The target was the acyl-CoA thioester hydrolase YbgC from Shigella flexneri.

Target sequence: MNTTLFRWPVRVYYEDTDAGGVVYHASYVAFYERARTEMLRHHHFSQQALMAERVAFVVRKMTVEYYAPARLDDMLEIQTEITSMRGTSLVFTQRIVNAENTLLNEAEVLVVCVDPLKMKPRALPKSIVAEFKQ

Starting antibody Fv, with heavy (H:) and light (L:) chains each numbered sequentially: VH: EVQLVQSGAEVKKPGASVKVSCKASGYRVEFDRIHWVRQAPGQGLEWIGGIIRNNGVAVYRRKFQGRVTMTADTSTSTVYMELSSLRSEDTAVYYCARARFRRHLDVWGQGTLVTVSS VL: DVQVTQSPSSLSASVGDRVTITCRSSQSVDDLNINNSLSWYLHKPGKAPQLLIYEIDERYSGVPDRFSGSGSGTDFTLTISSLQPEDFATYYCMQRLNTRATFGQGTKVEIK

Modelled complex:
């Protein structure tokens, strides 16, 4: 299964960097989360509306490859697609490219759909399956 | 549409090196992995390694570590696989194949026959 | 290194038969583990390999619905529900672990 590639811009701010002026390794995880959130919003799935329907997504596992650093004031493009869908889980495949079109980082993110009140797995909403199943 | 086109057949002597090219065309294929897979006569498919064309990052099967080098030329949209210290058992058809991220091999080149004989 | 073993090494069948090919891996494929996946390929002499099934049971675009995949853990199966003349070929499973791949040794399907 593949979906249309979603693109999200991120400017690197001072708060994202460590000593030496490069993006701290954990900041990439936050950039990826923002992009996943905006992908869902673009498809009309706000996190707040999902929560009200007792739907939340929890990262269970993430694999991140660090190829080259991003630096202060870089304009990054975070690319996101859903590449696998199972009864209660999604896999997001993501990458980060700088303005020079250089691949800096890539990730695969396993997300489980949960009932946020019970913190137990639940089935993916049919509306999400219908929207992203291609 | 993603296409992979490989260089033509090669005949080499034992101890020589061979460099096979794989030219990729299509939307954003430079971020995908290009894998190399070979099949010797009477044998199955054997994975050799893979490379990302955009940044040149490569991974090799341990069996080939030290004898194989994969490189990329971003200006020509081409990746190369070079195998050195050739032996008769390296006679095979060599394929390149595309994987999106770390996934399955969905698009394949036509294959390149490399013959190693004295 | 991951070891991947197919069974049988070869088989003969008639057009219309149901064919099953098994693949066993030394490394478990967990549905919730993004580091590991299993796929199936068809290879005919003189042609490039073709992807049939990815992620254990997902049929690749354009693959006839007579092909199906199943399995879990270390044991996986490719099934051809009604063998056609164009299906004689060698079939391979492949396990991807992270950035690395391992093929099974292949199963040659011959039509009687």
């Amino acid at each position: 299964m593949n979906t249309t590639l979603f693109r999200w811009p991120v400017r690197v701010y001072y708060e994202d960097t460590d000593a030496g002026g490069v993006v701290y390794h954990a900041s990439y995880v936050a950039f990826y989360e923002r992009a996943r959130t905006e992908m869902l919003r673009h498809h009309h799935f706000s996190q707040q509306a999902l929560m009200a329907e007792r739907v939340a997504f929890v990262v269970r596992k993430m694999t991140v490859e660090y190829y080259a650093p991003a630096r202060l004031d870089d304009m990054l493009e975070i690319q996101t697609e859903i590449t696998s869908m199972r009864g209660t889980s999604l896999v997001f495949t993501q990458r980060i490219v700088n303005a020079e079109n250089t691949l800096l980082n890539e990730a695969e993110v396993l997300v489980v759909c949960v009932d946020p009140l019970k913190m137990k797995p639940r089935a993916l909403p049919k509306s999400i399956v219908a929207e992203f199943k291609q | 549409e993603v296409q992979l086109v490989q260089s033509g057949a090669e005949v080499k002597k034992p101890g020589a090196s061979v460099k096979v090219s794989c030219k990729a065309s299509g939307y954003r294929v430079e971020f995908d992995r290009i894998h190399w897979v070979r099949q010797a006569p009477g044998q199955g498919l054997e994975w050799i390694g893979g490379i990302i064309r955009n940044n040149g990052v490569a991974v090799y099967r341990r069996k080939f570590q030290g004898r194989v080098t994969m490189t990329a030329d971003t200006s020509t949209s081409t990746v190369y696989m070079e195998l050195s210290s050739l032996r008769s058992e390296d006679t095979a058809v060599y394929y390149c194949a595309r994987a999106r991220f770390r996934r399955h091999l969905d698009v394949w080149g036509q294959g390149t026959l490399v013959t190693v004989s004295s | 290194d991951v070891q991947v073993t197919q069974s049988p090494s070869s088989l003969s069948a008639s057009v219309g038969d149901r064919v099953t090919i098994t693949c066993r891996s030394s490394q478990s494929v967990d549905d919730l583990n993004i580091n590991n996946s299993l796929s199936w390929y068809l290879h005919k002499p003189g042609k490039a390999p073709q992807l049939l099934i990815y992620e254990i049971d997902e049929r690749y675009s354009g693959v006839p619905d007579r092909f199906s995949g199943s399995g879990s853990g270390t044991d996986f199966t490719l099934t051809i529900s009604s063998l056609q003349p164009e299906d004689f070929a060698t079939y391979y499973c492949m396990q991807r672990l992270n950035t690395r791949a391992t093929f099974g040794q292949g199963t040659k399907v011959e039509i009687k």

All structures were modeled, and every binding effect is a prediction rather than a measurement.

The mutant combining H:p.Phe31Gly in CDR-H1 and L:p.Asn33Glu in CDR-L1 was predicted to bind far less tightly than the starting design. H:Phe31 had rested against target Arg95, Val97 and Leu103, and L:Asn33 had hydrogen-bonded to target Lys61. No reliable pose emerged; losing the ring was a plausible but unisolated cause.

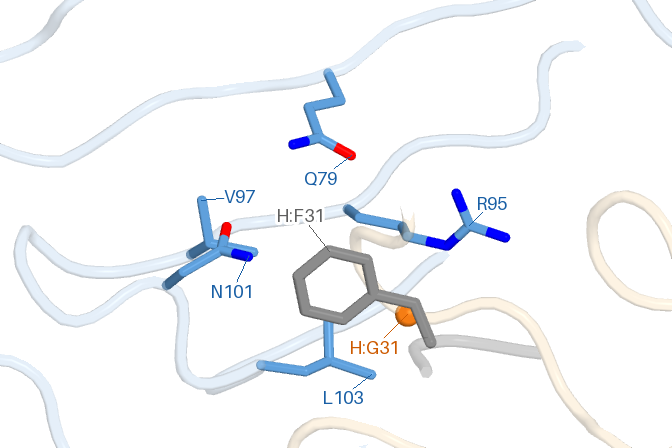
H:p.Phe31Gly near target Arg95, Val97 and Leu103, with the old side chain gray, the new residue orange and the target blue. Each close-up shows one of several predicted models, with close polar atoms joined by dashes; only those that persist from model to model count as bonds in the text.

Alone, L:p.Asn33Asp was predicted to perform on par with the starting design. The hydrogen bond to target Lys61 became a salt bridge, but the added charge brought no evident net gain, and the edit was not kept.

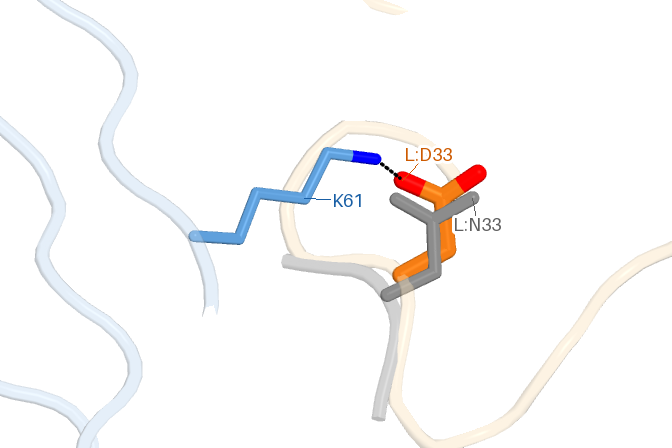
L:p.Asn33Asp beside target Lys61.

Between the starting design and the mutant with H:p.Val57Trp in CDR-H2 and H:p.Phe101Gln in CDR-H3, the better predicted binder was the starting design. Tryptophan preserved the packing against target Tyr67. Glutamine kept target Thr93 and hydrogen-bonded to target Glu81 but lost the packing against target Arg95, possibly a poor exchange.

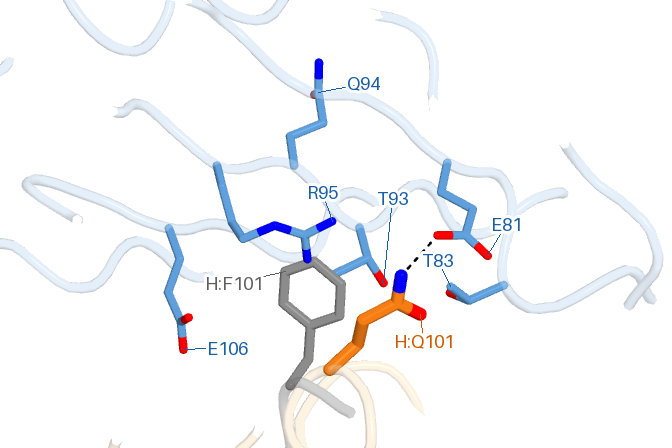
H:p.Phe101Gln with target Glu81, Thr93 and Arg95.

H:p.Arg102Thr in CDR-H3 weakened predicted binding. Salt bridges to target Glu65 and Glu106 gave way to a hydrogen bond with target Glu108, suggesting that this acidic patch preferred a long, positive side chain.

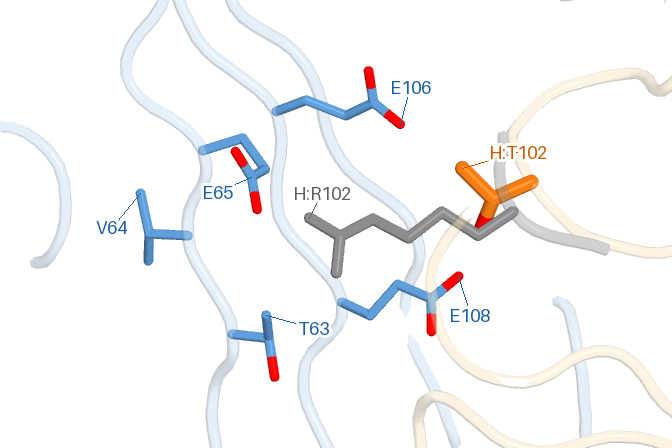
H:p.Arg102Thr with target Glu65, Glu106 and Glu108.

With H:p.Glu30Gln in CDR-H1 and L:p.Asn33Asp, the modeled complex was less tight than the starting one. L:Asp33 again paired with target Lys61, while H:Gln30 only grazed target Asn101, to which the glutamate had hydrogen-bonded. Because the aspartate had been neutral alone, the glutamine was the likelier cause.

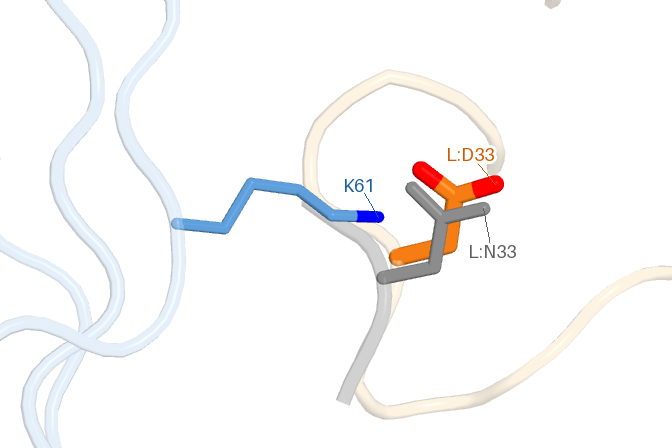
L:p.Asn33Asp and target Lys61.

The mutant carrying H:p.Arg102Thr and the CDR-L1 edit L:p.Ile34Gly was predicted to perform worse than the starting design. The arginine's salt bridges were again lost, and glycine gave up broad packing across target strand residues including Lys61, Val91, Glu108 and Leu110. The threonine had been unfavorable alone, so the glycine's share was unclear.

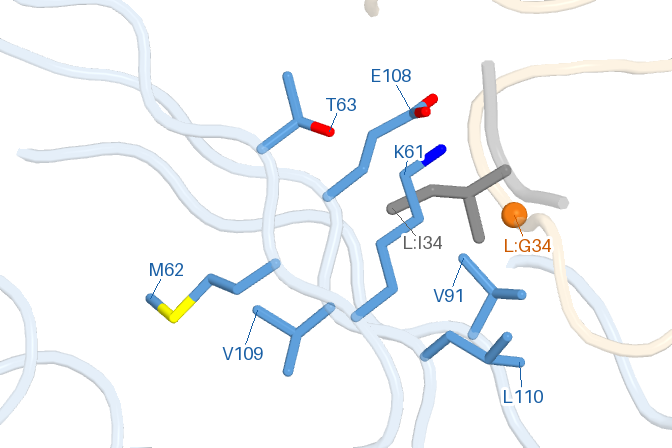
L:p.Ile34Gly with target Lys61, Val91, Glu108 and Leu110.

Compared with the CDR-H1 mutant bearing H:p.Arg28Ser and H:p.Glu30Gln, the starting design was the slightly better predicted binder. Serine removed a positive charge near target Arg7, and glutamine this time retained the hydrogen bond to target Asn101. Neither change explained the small decline, although some contacts elsewhere were lost.

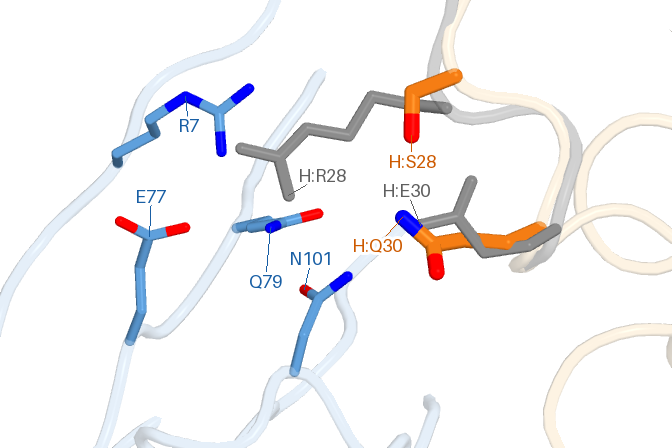
H:p.Arg28Ser and H:p.Glu30Gln with target Arg7 and Asn101.

Together, H:p.Phe31Thr, H:p.Arg102Trp and L:p.Asn33Asp made computed binding weaker. H:Thr31 hydrogen-bonded to target Arg95 but no longer reached target Val97, and uncharged H:Trp102 merely brushed target Glu106. The salt bridge from L:Asp33 to target Lys61 apparently could not offset the lost packing and charge pairing.

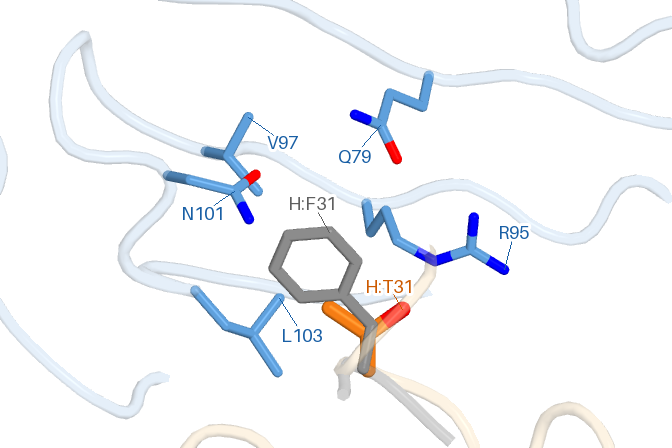
H:p.Phe31Thr with target Arg95, Val97 and Leu103.

The mutant with H:p.Arg28Gln, H:p.Phe31Tyr and the CDR-H2 edit H:p.Asn55Thr was expected to bind far less tightly than the starting design. H:Arg28 had lain near target Arg7, and H:Asn55 had skirted target Tyr67 and Leu103. An added hydroxyl might have disturbed the packing at H:Phe31, but the pose was too uncertain to tell.

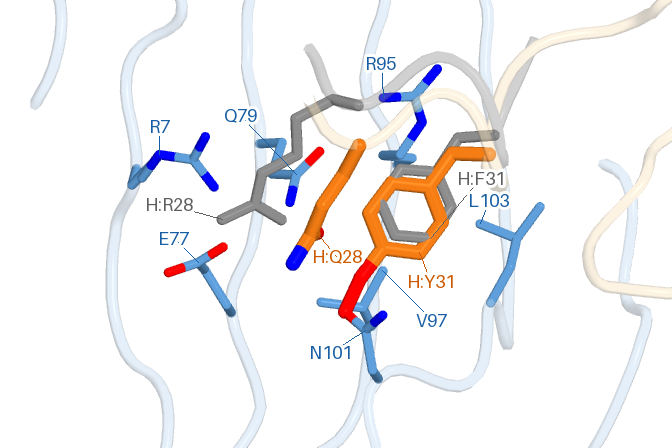
H:p.Phe31Tyr and H:p.Arg28Gln with target Arg7, Arg95, Val97 and Leu103.

A mutant combining H:p.Glu30Val, L:p.Leu32Trp in CDR-L1 and L:p.Asp57Tyr in CDR-L2 performed far worse in prediction than the starting design. The original residues had supplied, respectively, a hydrogen bond to target Asn101, packing against target Arg60 and Leu110, and a salt bridge to target Arg86. The mutant could not be placed reliably, and no single edit could be blamed.

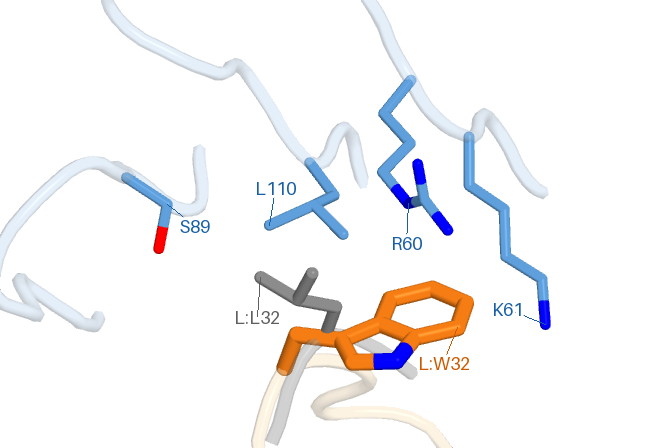
L:p.Leu32Trp with target Arg60 and Leu110.

Between the starting design and the mutant with L:p.Asp31Leu and L:p.Asn35Asp in CDR-L1 plus L:p.Ala101Ile in CDR-L3, the better predicted binder was the mutant. L:Leu31 packed against target Arg86, where the aspartate had made no stable contact, and L:Glu58 gained a salt bridge to that arginine. L:Asp35 kept the hydrogen bond to target Thr63 and added a salt bridge to target Lys61. L:Ile101, like the alanine, made no lasting contact, so the CDR-L1 edits seemed the likelier contributors. All three were carried forward in the best design so far.

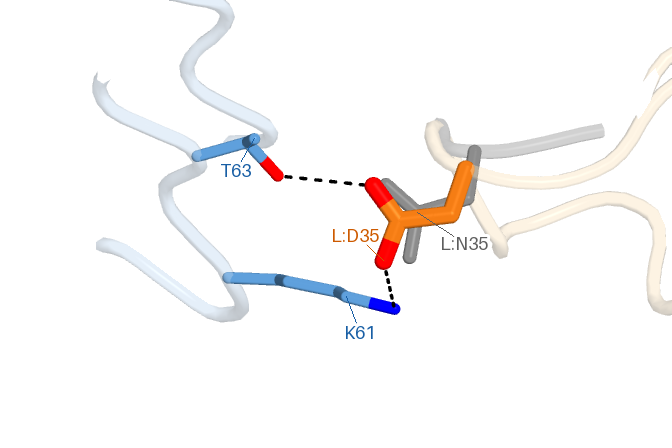
L:p.Asn35Asp with target Lys61 and Thr63.

On that background, H:p.Phe31Val, the reversion L:p.Leu31Asp and the framework edit L:p.Tyr54Phe made predicted binding far weaker. The smaller valine lost target Val97, and the aspartate scarcely reached target Arg86. The framework position was marginal before and after, so reduced packing at the other two sites was the more plausible explanation.

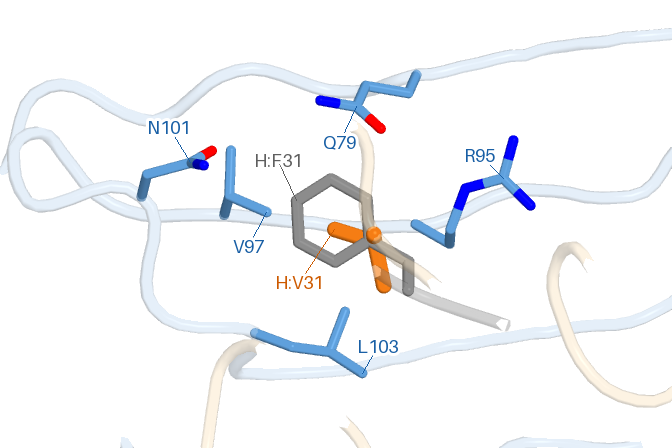
H:p.Phe31Val with target Arg95, Val97 and Leu103.

With H:p.Arg102Thr, L:p.Ile34Gly and the CDR-L1 edit L:p.Leu38Phe, the modeled complex was far less tight than that of the best design so far. Threonine lost the arginine's salt bridge, here with target Glu108, and glycine lost packing against target Lys61, Val91 and Glu108. Neither L:Leu38 nor L:Phe38 made steady target contact, so any effect there was probably indirect.

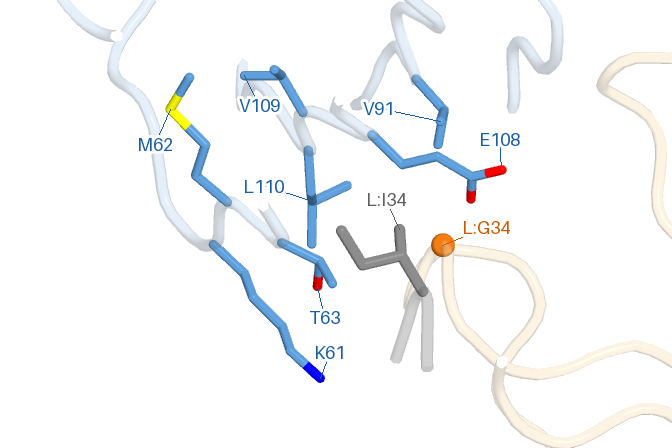
L:p.Ile34Gly with target Lys61, Val91 and Glu108.

The CDR-H3 mutant H:p.Arg103Ser was predicted to perform about as well as the best design so far. Arginine had packed against target Thr83 and hydrogen-bonded to its backbone, whereas serine made no stable contact. Those interactions appeared dispensable, though the edit was not retained.

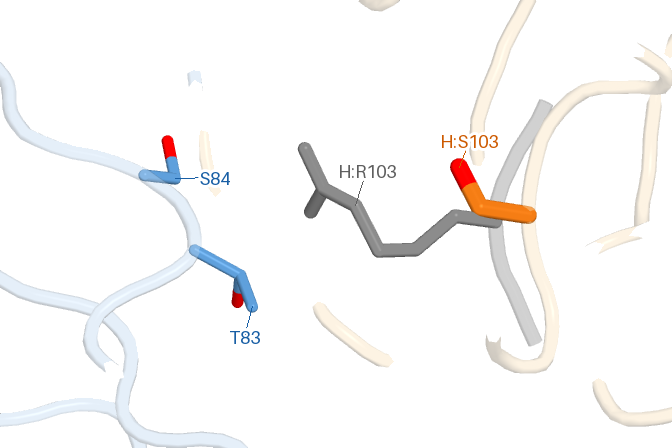
H:p.Arg103Ser with target Thr83 and Ser84.

Of the best design so far and its CDR-L1 mutant with L:p.Asn33Asp and L:p.Ser37Thr, the mutant was the slightly better predicted binder. A salt bridge again replaced the hydrogen bond to target Lys61, while L:Thr37, like the serine, had no steady target partner. The aspartate had been neutral in the starting design, so the gain could not be assigned to it alone. Both edits were kept.

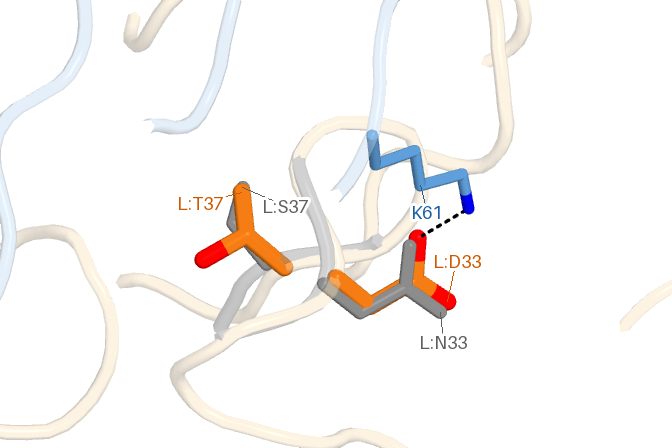
L:p.Asn33Asp and L:p.Ser37Thr with target Lys61.

H:p.Asn55Tyr, together with H:p.Arg100Phe and H:p.Phe101Tyr in CDR-H3, made computed binding far weaker. H:Phe100 lost the arginine's salt bridge to target Glu81, which hydrogen-bonded to H:Tyr101 instead. The pose shifted, and H:Tyr55 settled against target Val97, Asn101 and Leu103 as H:Glu30 and H:Phe31 lost their contacts there. The new interactions seemed to have displaced more useful ones.

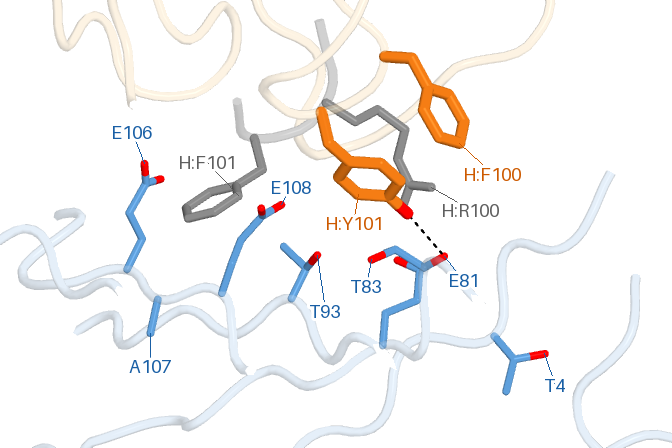
H:p.Phe101Tyr and H:p.Arg100Phe with target Glu81, Thr83 and Thr93.

The CDR-H2 mutant H:p.Arg53Leu was predicted to bind slightly more tightly than the best design so far and was carried forward. Neither side chain engaged the target steadily, so direct contacts did not explain the gain. Elsewhere, H:Tyr27 regained a hydrogen bond to target Arg7, and H:Phe101 added packing against target Gln94.

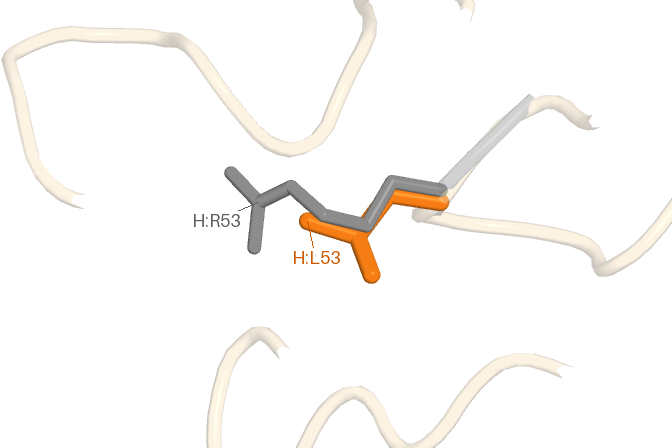
H:p.Arg53Leu, with no target residue near enough to be drawn.

The mutant with H:p.Asn54Phe in CDR-H2, L:p.Asp35Trp and L:p.Tyr54Ile was predicted to perform far worse than the best design so far. H:Asn54 had hydrogen-bonded to the target backbone at Asn101 and Leu103, and L:Tyr54 to that at Met1, while L:Asp35 had engaged target Lys61 and Thr63. No dependable pose resulted, perhaps because the hydrophobic replacements could not reproduce these polar interactions.

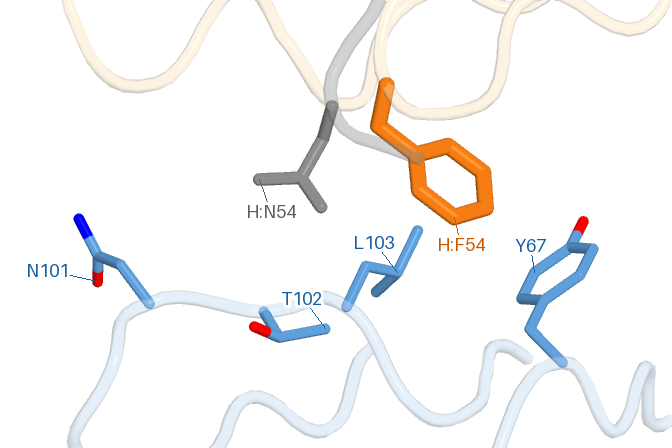
H:p.Asn54Phe with target Tyr67, Asn101 and Leu103.

The best design overall carried L:p.Asp31Leu, L:p.Asn33Asp, L:p.Asn35Asp, L:p.Ser37Thr, L:p.Ala101Ile and H:p.Arg53Leu. Its interface was modeled with confidence, and it was predicted to bind far better than the starting design.

Final sequence: VH: EVQLVQSGAEVKKPGASVKVSCKASGYRVEFDRIHWVRQAPGQGLEWIGGIILNNGVAVYRRKFQGRVTMTADTSTSTVYMELSSLRSEDTAVYYCARARFRRHLDVWGQGTLVTVSS VL: DVQVTQSPSSLSASVGDRVTITCRSSQSVDLLDIDNTLSWYLHKPGKAPQLLIYEIDERYSGVPDRFSGSGSGTDFTLTISSLQPEDFATYYCMQRLNTRITFGQGTKVEIK

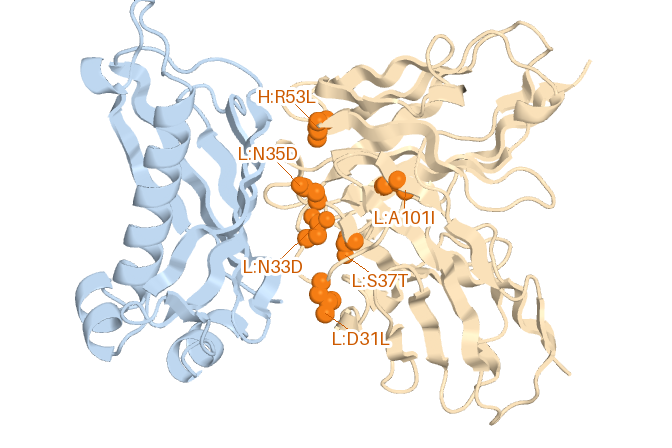
The final complex, with the target pale blue, the binder pale orange and side chains differing from the start as orange spheres.

Overall, the predictions favored a binder that matched the target's charged patches. Acidic L:Asp33 and L:Asp35 faced target Lys61, and L:Asp57 and L:Glu58 faced target Arg86. Basic H:Arg33, H:Arg100 and H:Arg102 met target Glu106, Glu81 and Glu108, respectively, with the clearest evidence for H:Arg102. The favored packing residues were hydrophobic: H:Phe31 on target Arg95, Val97 and Leu103, H:Phe101 around target Thr93, L:Ile34 around target Val91, and L:Leu31 on target Arg86. The small amide of H:Asn54 bonded to the target backbone.

The predictions disfavored removing the charge of H:Arg102, whereas H:Arg103 tolerated serine. They also disfavored mutants that replaced either phenylalanine, even with tyrosine, reduced L:Ile34 to glycine, or put bulky hydrophobic groups at polar contacts, although those edits were tested only in combinations.